Client: The target is an Fe-S cluster formation protein from Cytophaga.

Target sequence: MPAFHQSILPLSITQLALNQIAFIKATKNIPEGYGLRVGVRGSGCSGTSFVLGFDQKKDGDNEYLVEGLPVYIEKKHVLYVAGVELDYEDSEEVTGFIFNTDAPA

Starting nanobody, numbered sequentially: QVQLQESGGGLVQAGGSLRLSCAVSGIIVSRRHMYWYRQAPGKQRELVAIILKNGRTYYADSAKGRFTISRDNTKNTVYLQMDNLKPEDTAVYYCNARIRLREYWGQGTQVTVSS

The two are predicted to dock like this:
């Protein structure tokens, strides 16, 4: 088996999120070979923000494969995304991707 | 009430070791991701180590190979074993839990590493 496809994804991605990512990739002319970039943008101890986008693999990335979707995470960001859940919500009040850092009781 | 209380800090010579403890009440540590952060003077608080509820651990590059996060579920306590300490490890160390939409922090414990 190819060794790079055996990496364990440090975050979880729900099926709802995967479906929406696939829908966006299919409908927005995302170039072949692009995958999902998951990262962080921090401005201090309370200001870490999660970032999603479609991108090519870059030097310094870990590469993961999730149901055929390449996922890229910079090695330096892995610590910050570990244990996080990427979900998608589509309700009358909220539409979009959400990051859960610990499950509700 | 969720409470986190760090202990085990102090003054140590470079190359030495310390074990930090975070006593936790109000939540069960084995059911939560638990975190250690540190903040050096004049610097932003940085994440040092994580233990996930499933037991997997992750470390900042500066801590890999020297620090070990662990937990004792019978004492409801999280530990940070710090070996081969360097002056740049000097900081206040905080344990942290995030529950629903709230973050809980201890008061911190000072670690000072002399050269």
């Amino acid at each position: 088996m190819p060794a790079f496809h055996q990496s364990i994804l440090p975050l979880s991605i729900t099926q709802l999120a995967l479906n929406q990512i696939a829908f966006i990739k299919a409908t927005k002319n995302i170039p072949e070979g692009y995958g999902l970039r998951v990262g962080v943008r921090g401005s201090g101890c309370s200001g870490t923000s999660f970032v999603l986008g479609f991108d090519q693999k870059k030097d310094g990335d870990n590469e993961y494969l999730v149901e055929g979707l390449p996922v890229y995470i910079e090695k330096k960001h892995v610590l910050y995304v570990a244990g996080v859940e990427l979900d998608y919500e589509d309700s009358e009040e909220v539409t979009g991707f959400i990051f859960n850092t610990d499950a509700p009781a | 009430q969720v409470q986190l209380q760090e202990s085990g800090g102090g003054l140590v010579q470079a190359g030495g070791s310390l074990r930090l403890s975070c006593a936790v009440s109000g939540i069960i540590v084995s059911r939560r991701h638990m975190y250690w952060y540190r903040q050096a003077p004049g610097k932003q608080r940085e994440l040092v180590a994580i233990i996930l509820k499933n037991g997997r651990t992750y470390y900042a590059d500066s801590a890999k190979g020297r620090f070990t996060i662990s937990r004792d579920n019978t004492k409801n306590t999280v530990y940070l074993q710090m070996d081969n300490l360097k002056p740049e490890d000097t900081a206040v160390y905080y344990c942290n839990a995030r529950i629903r939409l709230r973050e809980y922090w201890g008061q911190g414990t000072q670690v000072t590493v002399s050269s």

Consultant: All structures and outcomes here are model predictions, untested by experiment.

Client: What does I50K+Y58F+Y59F+R100K do to the nanobody?

Consultant: Computed binding goes up, and this becomes the parent sequence. In CDR2, Ile50 only rests against the target's Leu79, whereas Lys50 hydrogen-bonds to the backbone of Leu79, Tyr80 and Ala82. Its amine probably suits exposed carbonyls at the end of that helix. Phe58 keeps the tyrosine's contacts with the target's Pro10, Val78 and Ala82 and adds Leu79. Binder positions 59 and 100 stay peripheral, and Arg32 loses a hydrogen bond. No single mutation can take the credit.

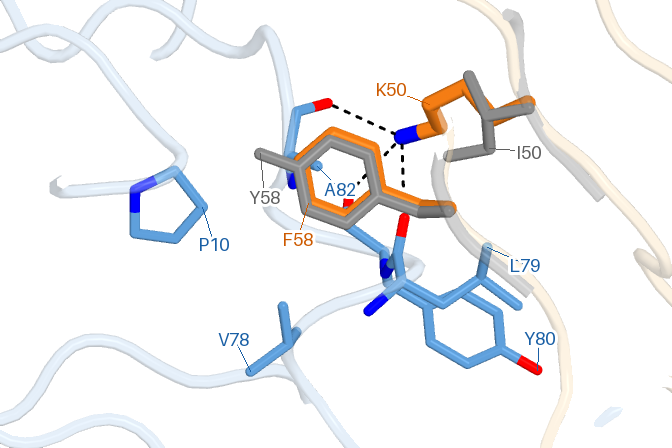
Y58F and I50K beside target Pro10, Val78, Leu79, Tyr80 and Ala82, with old side chains gray, new ones orange and target residues blue. These views use one predicted model apiece and draw its polar contacts as dashes; the text goes by what most predictions agree on, which may be fewer bonds.

Client: And K53P+R56H+F58Y+R98N?

Consultant: The predicted effect is negative, with no reliable placement on the target. In the parent sequence, Lys53 lies against the target's Pro104 and Ala105, while Arg56 touches Ile8 and hydrogen-bonds to the Leu9 backbone. Histidine may be too short for that, but the other mutations cloud the cause.

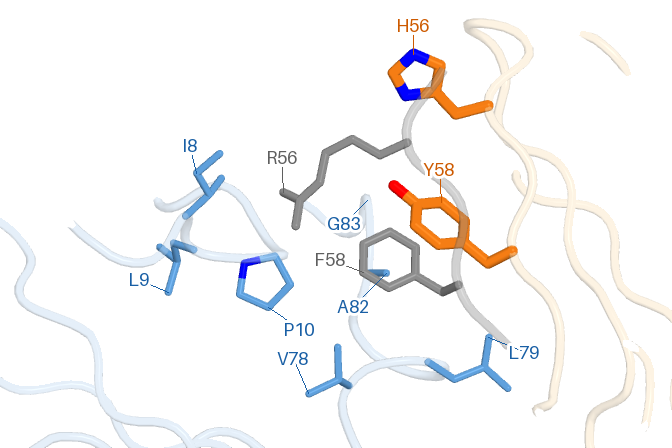
F58Y and R56H near target Ile8, Leu9, Pro10, Val78, Leu79 and Ala82.

Client: What about R32G+H33A+R56H+F59Y?

Consultant: Computed binding goes down sharply, leaving the pose uncertain. Besides replacing Arg56, this removes CDR1 side chains: Arg32, which forms a salt bridge with the target's Asp102, and His33, which hydrogen-bonds to the target's Gly83 backbone. The combined loss is a plausible cause.

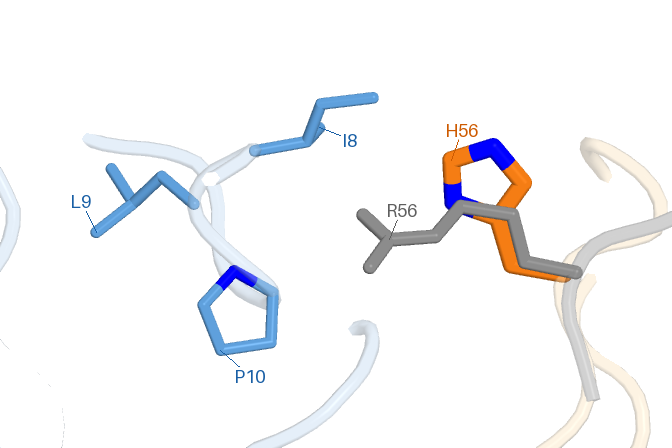
R56H, laid onto the earlier design's pose, beside target Ile8, Leu9 and Pro10.

Client: Does K100R alone matter?

Consultant: The predicted effect is neutral, so Lys100 stays. This CDR3 residue grazes the target's Asp102 as lysine and Pro104 as arginine, and neither seems to contribute much.

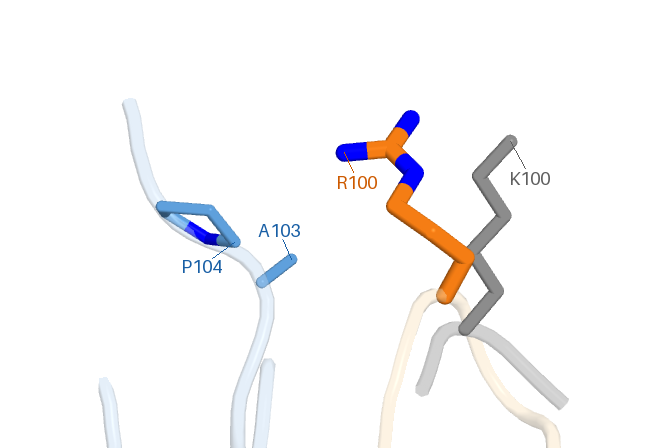
K100R near target Ala103 and Pro104.

Client: How does L52I fare?

Consultant: It has a strongly negative predicted effect, and no dependable pose emerges. Leu52 in CDR2 sits against the target's Ala82 and Gly83. Isoleucine is just as hydrophobic but branches nearer the backbone, so shape probably matters against these small residues.

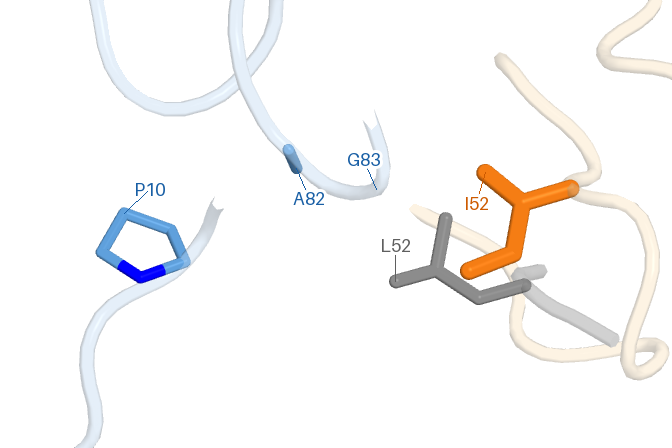
L52I beside target Pro10, Ala82 and Gly83.

Client: What happens with L101G?

Consultant: Computed binding goes up, and Gly101 joins the parent sequence. Neither residue at this CDR3 position holds a lasting target contact, though the binder's Tyr37 now meets the target's Cys45. Glycine may let the loop settle differently, an indirect effect the contacts cannot confirm.

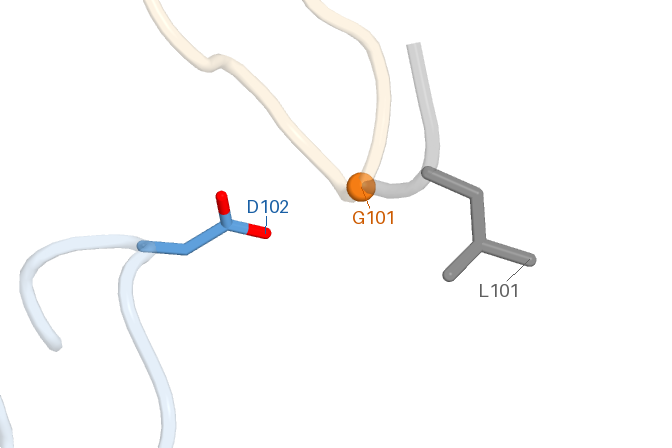
L101G near target Asp102.

Client: And R56F+R98N?

Consultant: Down goes computed binding, by a large margin, with no trustworthy pose. Arg56 in the parent sequence hydrogen-bonds to the backbone of the target's Ile8 and Leu9, which a phenyl ring cannot do. Arg98 in CDR3 lies against the target's Asp102, so shortening it may also contribute.

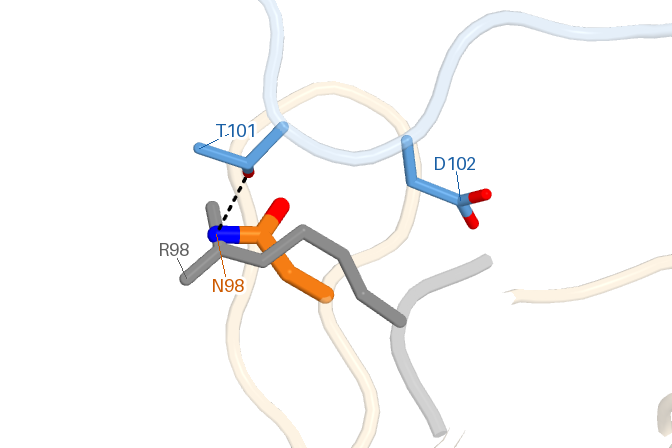
R98N near target Thr101 and Asp102.

Client: What about R98Y+G101R?

Consultant: The predicted effect is negative. Tyr98 rests on the target's Thr101 instead of Asp102, taking a positive charge away from that acid. Arg101 finds no stable partner, and the binder's Arg56 loses its bond to the target's Ile8. Either mutation could be responsible.

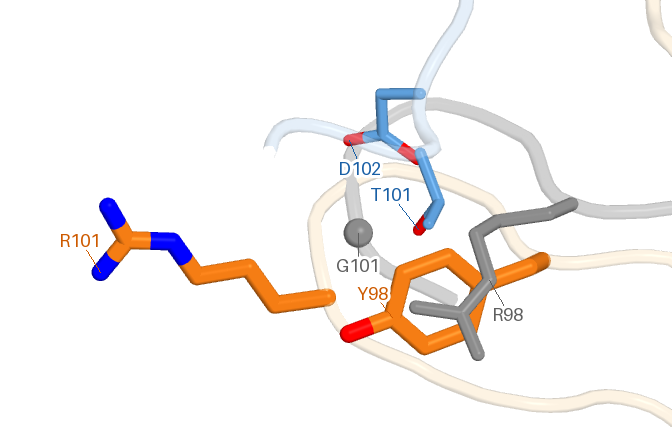
R98Y and G101R near target Thr101 and Asp102.

Client: What does F58M do?

Consultant: Computed binding goes down steeply, and the binder has no clear placement. Phe58 covers a hydrophobic patch formed by the target's Pro10, Val78, Leu79 and Ala82. Flexible methionine probably cannot replace a broad, flat ring there.

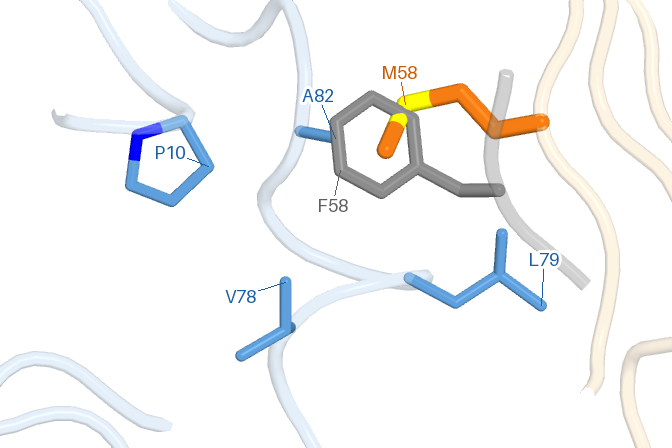
F58M against target Pro10, Val78, Leu79 and Ala82.

Client: And H33N+F58Y+I99V+K100G?

Consultant: Here the predicted effect is negative. Asn33 keeps the hydrogen bond to the target's Gly83 but loses histidine's packing against Gly83 and Ala103. Tyr58 covers the same patch as phenylalanine, and Val99 stays marginal. The binder's Gly100 and Arg98 gain backbone bonds to the target's Ala103, but Arg56 loses its hydrogen bonds and Tyr37 its contact. The gains apparently fail to cover the losses.

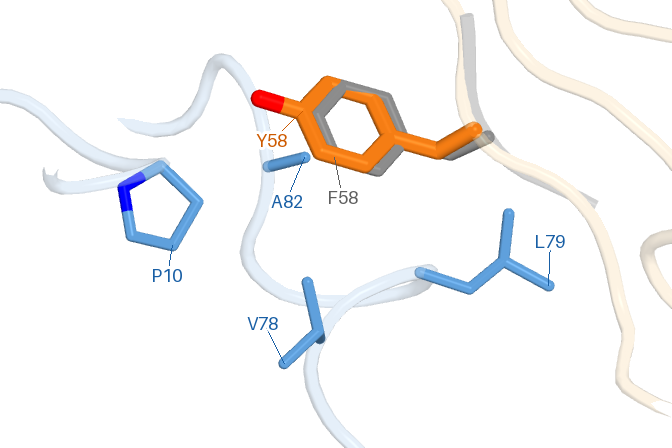
F58Y against target Pro10, Val78, Leu79 and Ala82.

Client: How about R32I+K53A?

Consultant: Computed binding goes up, and both mutations enter the parent sequence. Ile32 only brushes the target's Ala103, as Arg32 does by this stage. Ala53 gives up lysine's packing on Ala103 and its hydrogen bond to the target's Pro104 backbone. These contacts don't explain the improvement.

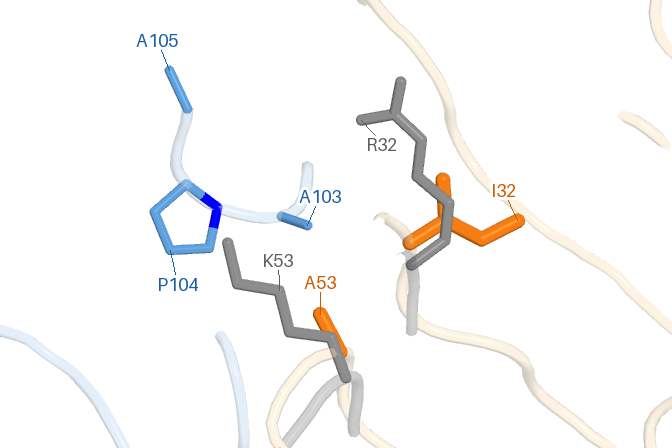
R32I and K53A near target Ala103, Pro104 and Ala105.

Client: What comes of R31Y+L52F+F59L+R98F?

Consultant: A large negative predicted effect, with the pose unresolved. Binder positions 31 and 59 hardly reach the target, so suspicion falls elsewhere. Phe52 may be too bulky against the target's Ala82 and Gly83, and Phe98 cannot reproduce arginine's hydrogen bond to the target's Thr101.

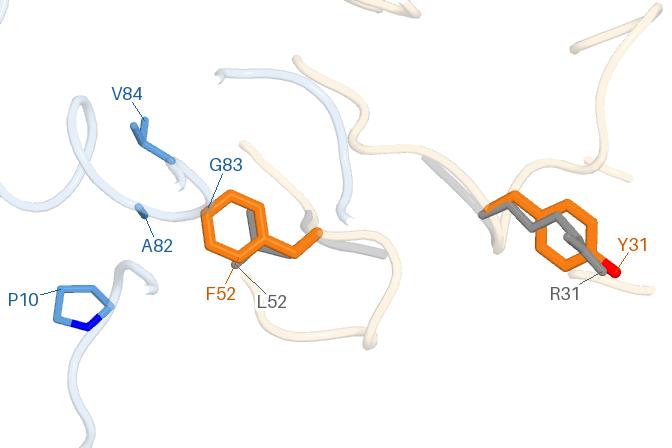
L52F and R31Y, laid onto the earlier design's pose, with target Pro10, Ala82, Gly83 and Val84.

Client: And R56P by itself?

Consultant: Computed binding goes down heavily. Arginine's packing and backbone bonds at the target's Ile8 and Leu9 vanish, and Pro56 makes no persistent contact. Proline lacks both reach and hydrogen-bond donors, and may also distort CDR2.

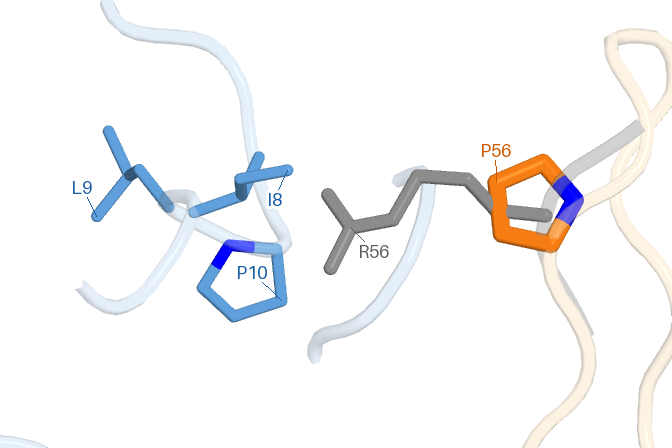
R56P beside target Ile8, Leu9 and Pro10.

Client: What does K100Y change?

Consultant: Computed binding holds about level, and the parent sequence keeps lysine. Lys100 now has a backbone hydrogen bond to the target's Asp102, while Tyr100 leans on the target's Ala105 instead. It looks like an even trade.

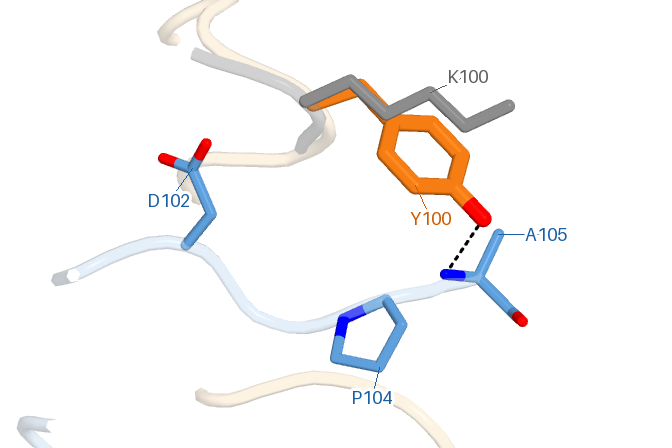
K100Y near target Asp102, Pro104 and Ala105.

Client: What about Y35R+L52D+R56N+I99Y?

Consultant: The predicted effect is severely negative, and no convincing complex forms. Asp52 puts a charge where leucine meets the target's Ala82 and Gly83, and Asn56 probably falls short of the target's Ile8 and Leu9. The binder's Tyr35 and Ile99 have only glancing contacts to lose, though their replacements could still interfere.

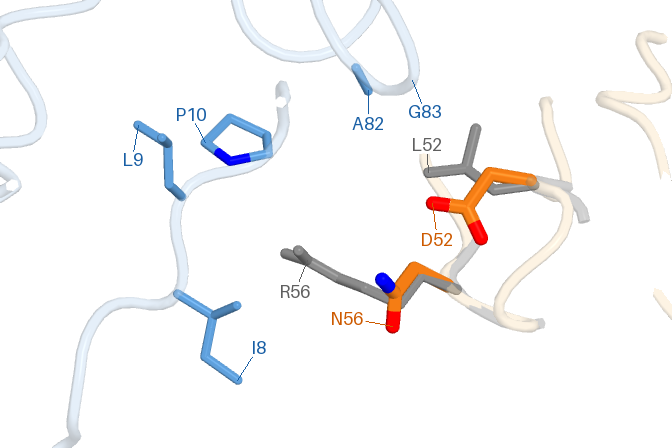
R56N and L52D, laid onto the earlier design's pose, near target Ile8, Leu9, Pro10, Ala82 and Gly83.

Client: And R56E?

Consultant: Computed binding goes far down. Glu56 keeps none of arginine's contacts with the target's Ile8 and Leu9. Backbone carbonyls need donors, and a carboxylate offers only acceptors. Together with the proline result, this suggests that arginine's reach and donor groups matter.

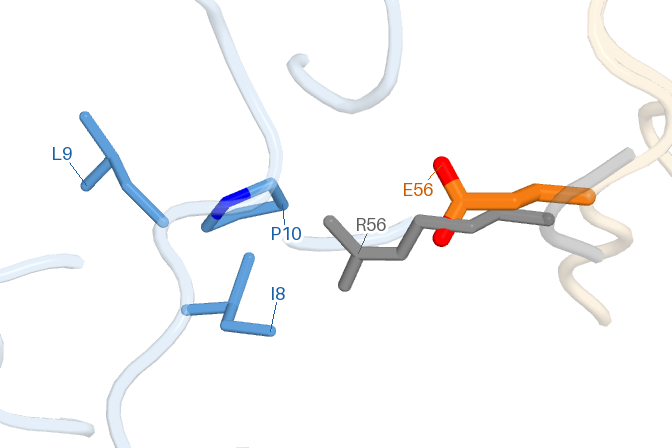
R56E beside target Ile8, Leu9 and Pro10.

Client: How does R31L+K100G turn out?

Consultant: Its predicted effect is negative. Leu31, like arginine, merely skims the target around Ala103. Gly100 loses the backbone bond to the target's Asp102, but tyrosine does without it at no evident cost, so that loss alone is a weak explanation.

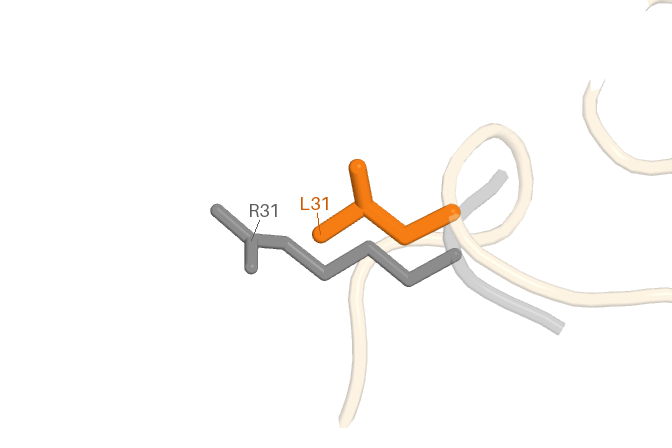
R31L, with no target residue close enough to be drawn.

Client: And Y35K?

Consultant: Computed binding goes up, making this the parent sequence. Tyr35 in CDR1 scarcely touches the target's Thr101, and Lys35 has no consistent contact. A positive charge might suit the acidic target, but the contacts offer no explanation.

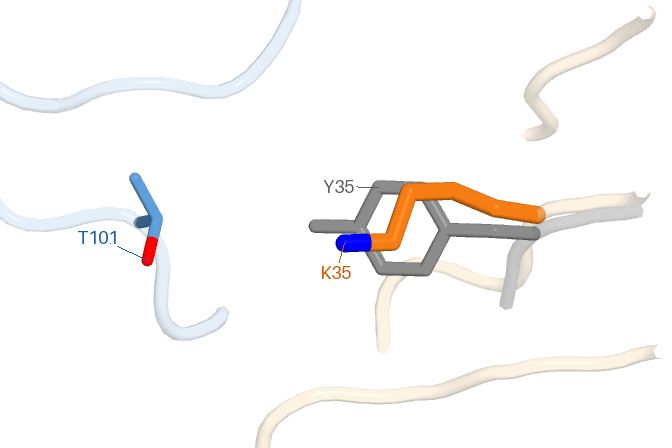
Y35K near target Thr101.

Client: What does R98K do?

Consultant: The predicted effect is roughly neutral, so Arg98 stays. Lysine keeps the hydrogen bond to the target's Thr101 but loses the packing there and the salt bridge with Asp102. That bridge therefore seems dispensable, at least while a positive hydrogen-bond donor remains.

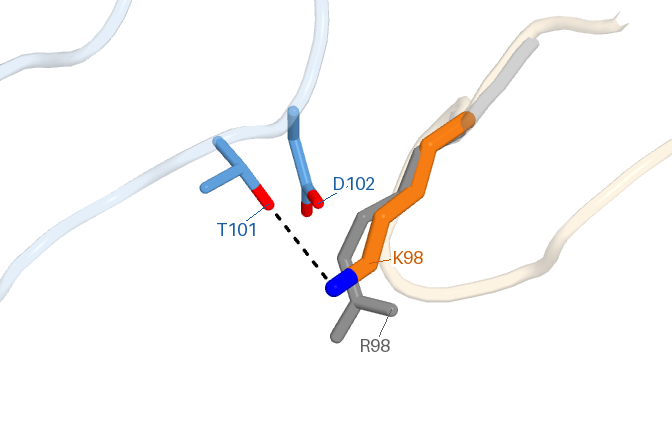
R98K near target Thr101 and Asp102.

Client: Which design is best overall?

Consultant: The one carrying R32I+Y35K+I50K+K53A+Y58F+Y59F+R100K+L101G. Its computed binding is far above the starting nanobody's, and its interface is confidently predicted.

Final sequence: QVQLQESGGGLVQAGGSLRLSCAVSGIIVSRIHMKWYRQAPGKQRELVAKILANGRTFFADSAKGRFTISRDNTKNTVYLQMDNLKPEDTAVYYCNARIKGREYWGQGTQVTVSS

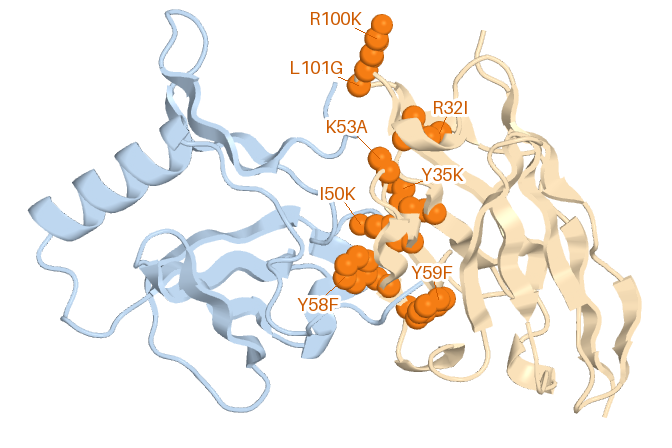
The whole final complex, target pale blue and binder pale orange, with side chains that differ from the start as orange spheres.

Client: So what does this target want from a binder?

Consultant: The predictions favor hydrogen-bond donors aimed at its backbone, around a closely fitted hydrophobic center. CDR2 carries most of this. Arg56 reaches the target's Ile8 and Leu9, and Lys50 the backbone of Leu79, Tyr80 and Ala82, though lysine's benefit is never isolated. Binder position 58 favors an aromatic ring over the target's Pro10, Val78, Leu79 and Ala82, and position 52 favors leucine against Ala82 and Gly83.

In support, the binder's His33 bonds to the target's Gly83, and framework Leu47 rests on Leu79 and Tyr80. Arginine or lysine at binder position 98 engages the target's Thr101, while the backbone of Lys100 and Gly101 bonds to Asp102. Position 100 also accepts arginine or tyrosine.

The predictions argue against replacing Arg56, especially with proline or glutamate, and against isoleucine at 52 or methionine at 58. Even a conservative swap can be costly in that center, while some gains come from peripheral positions with little direct contact.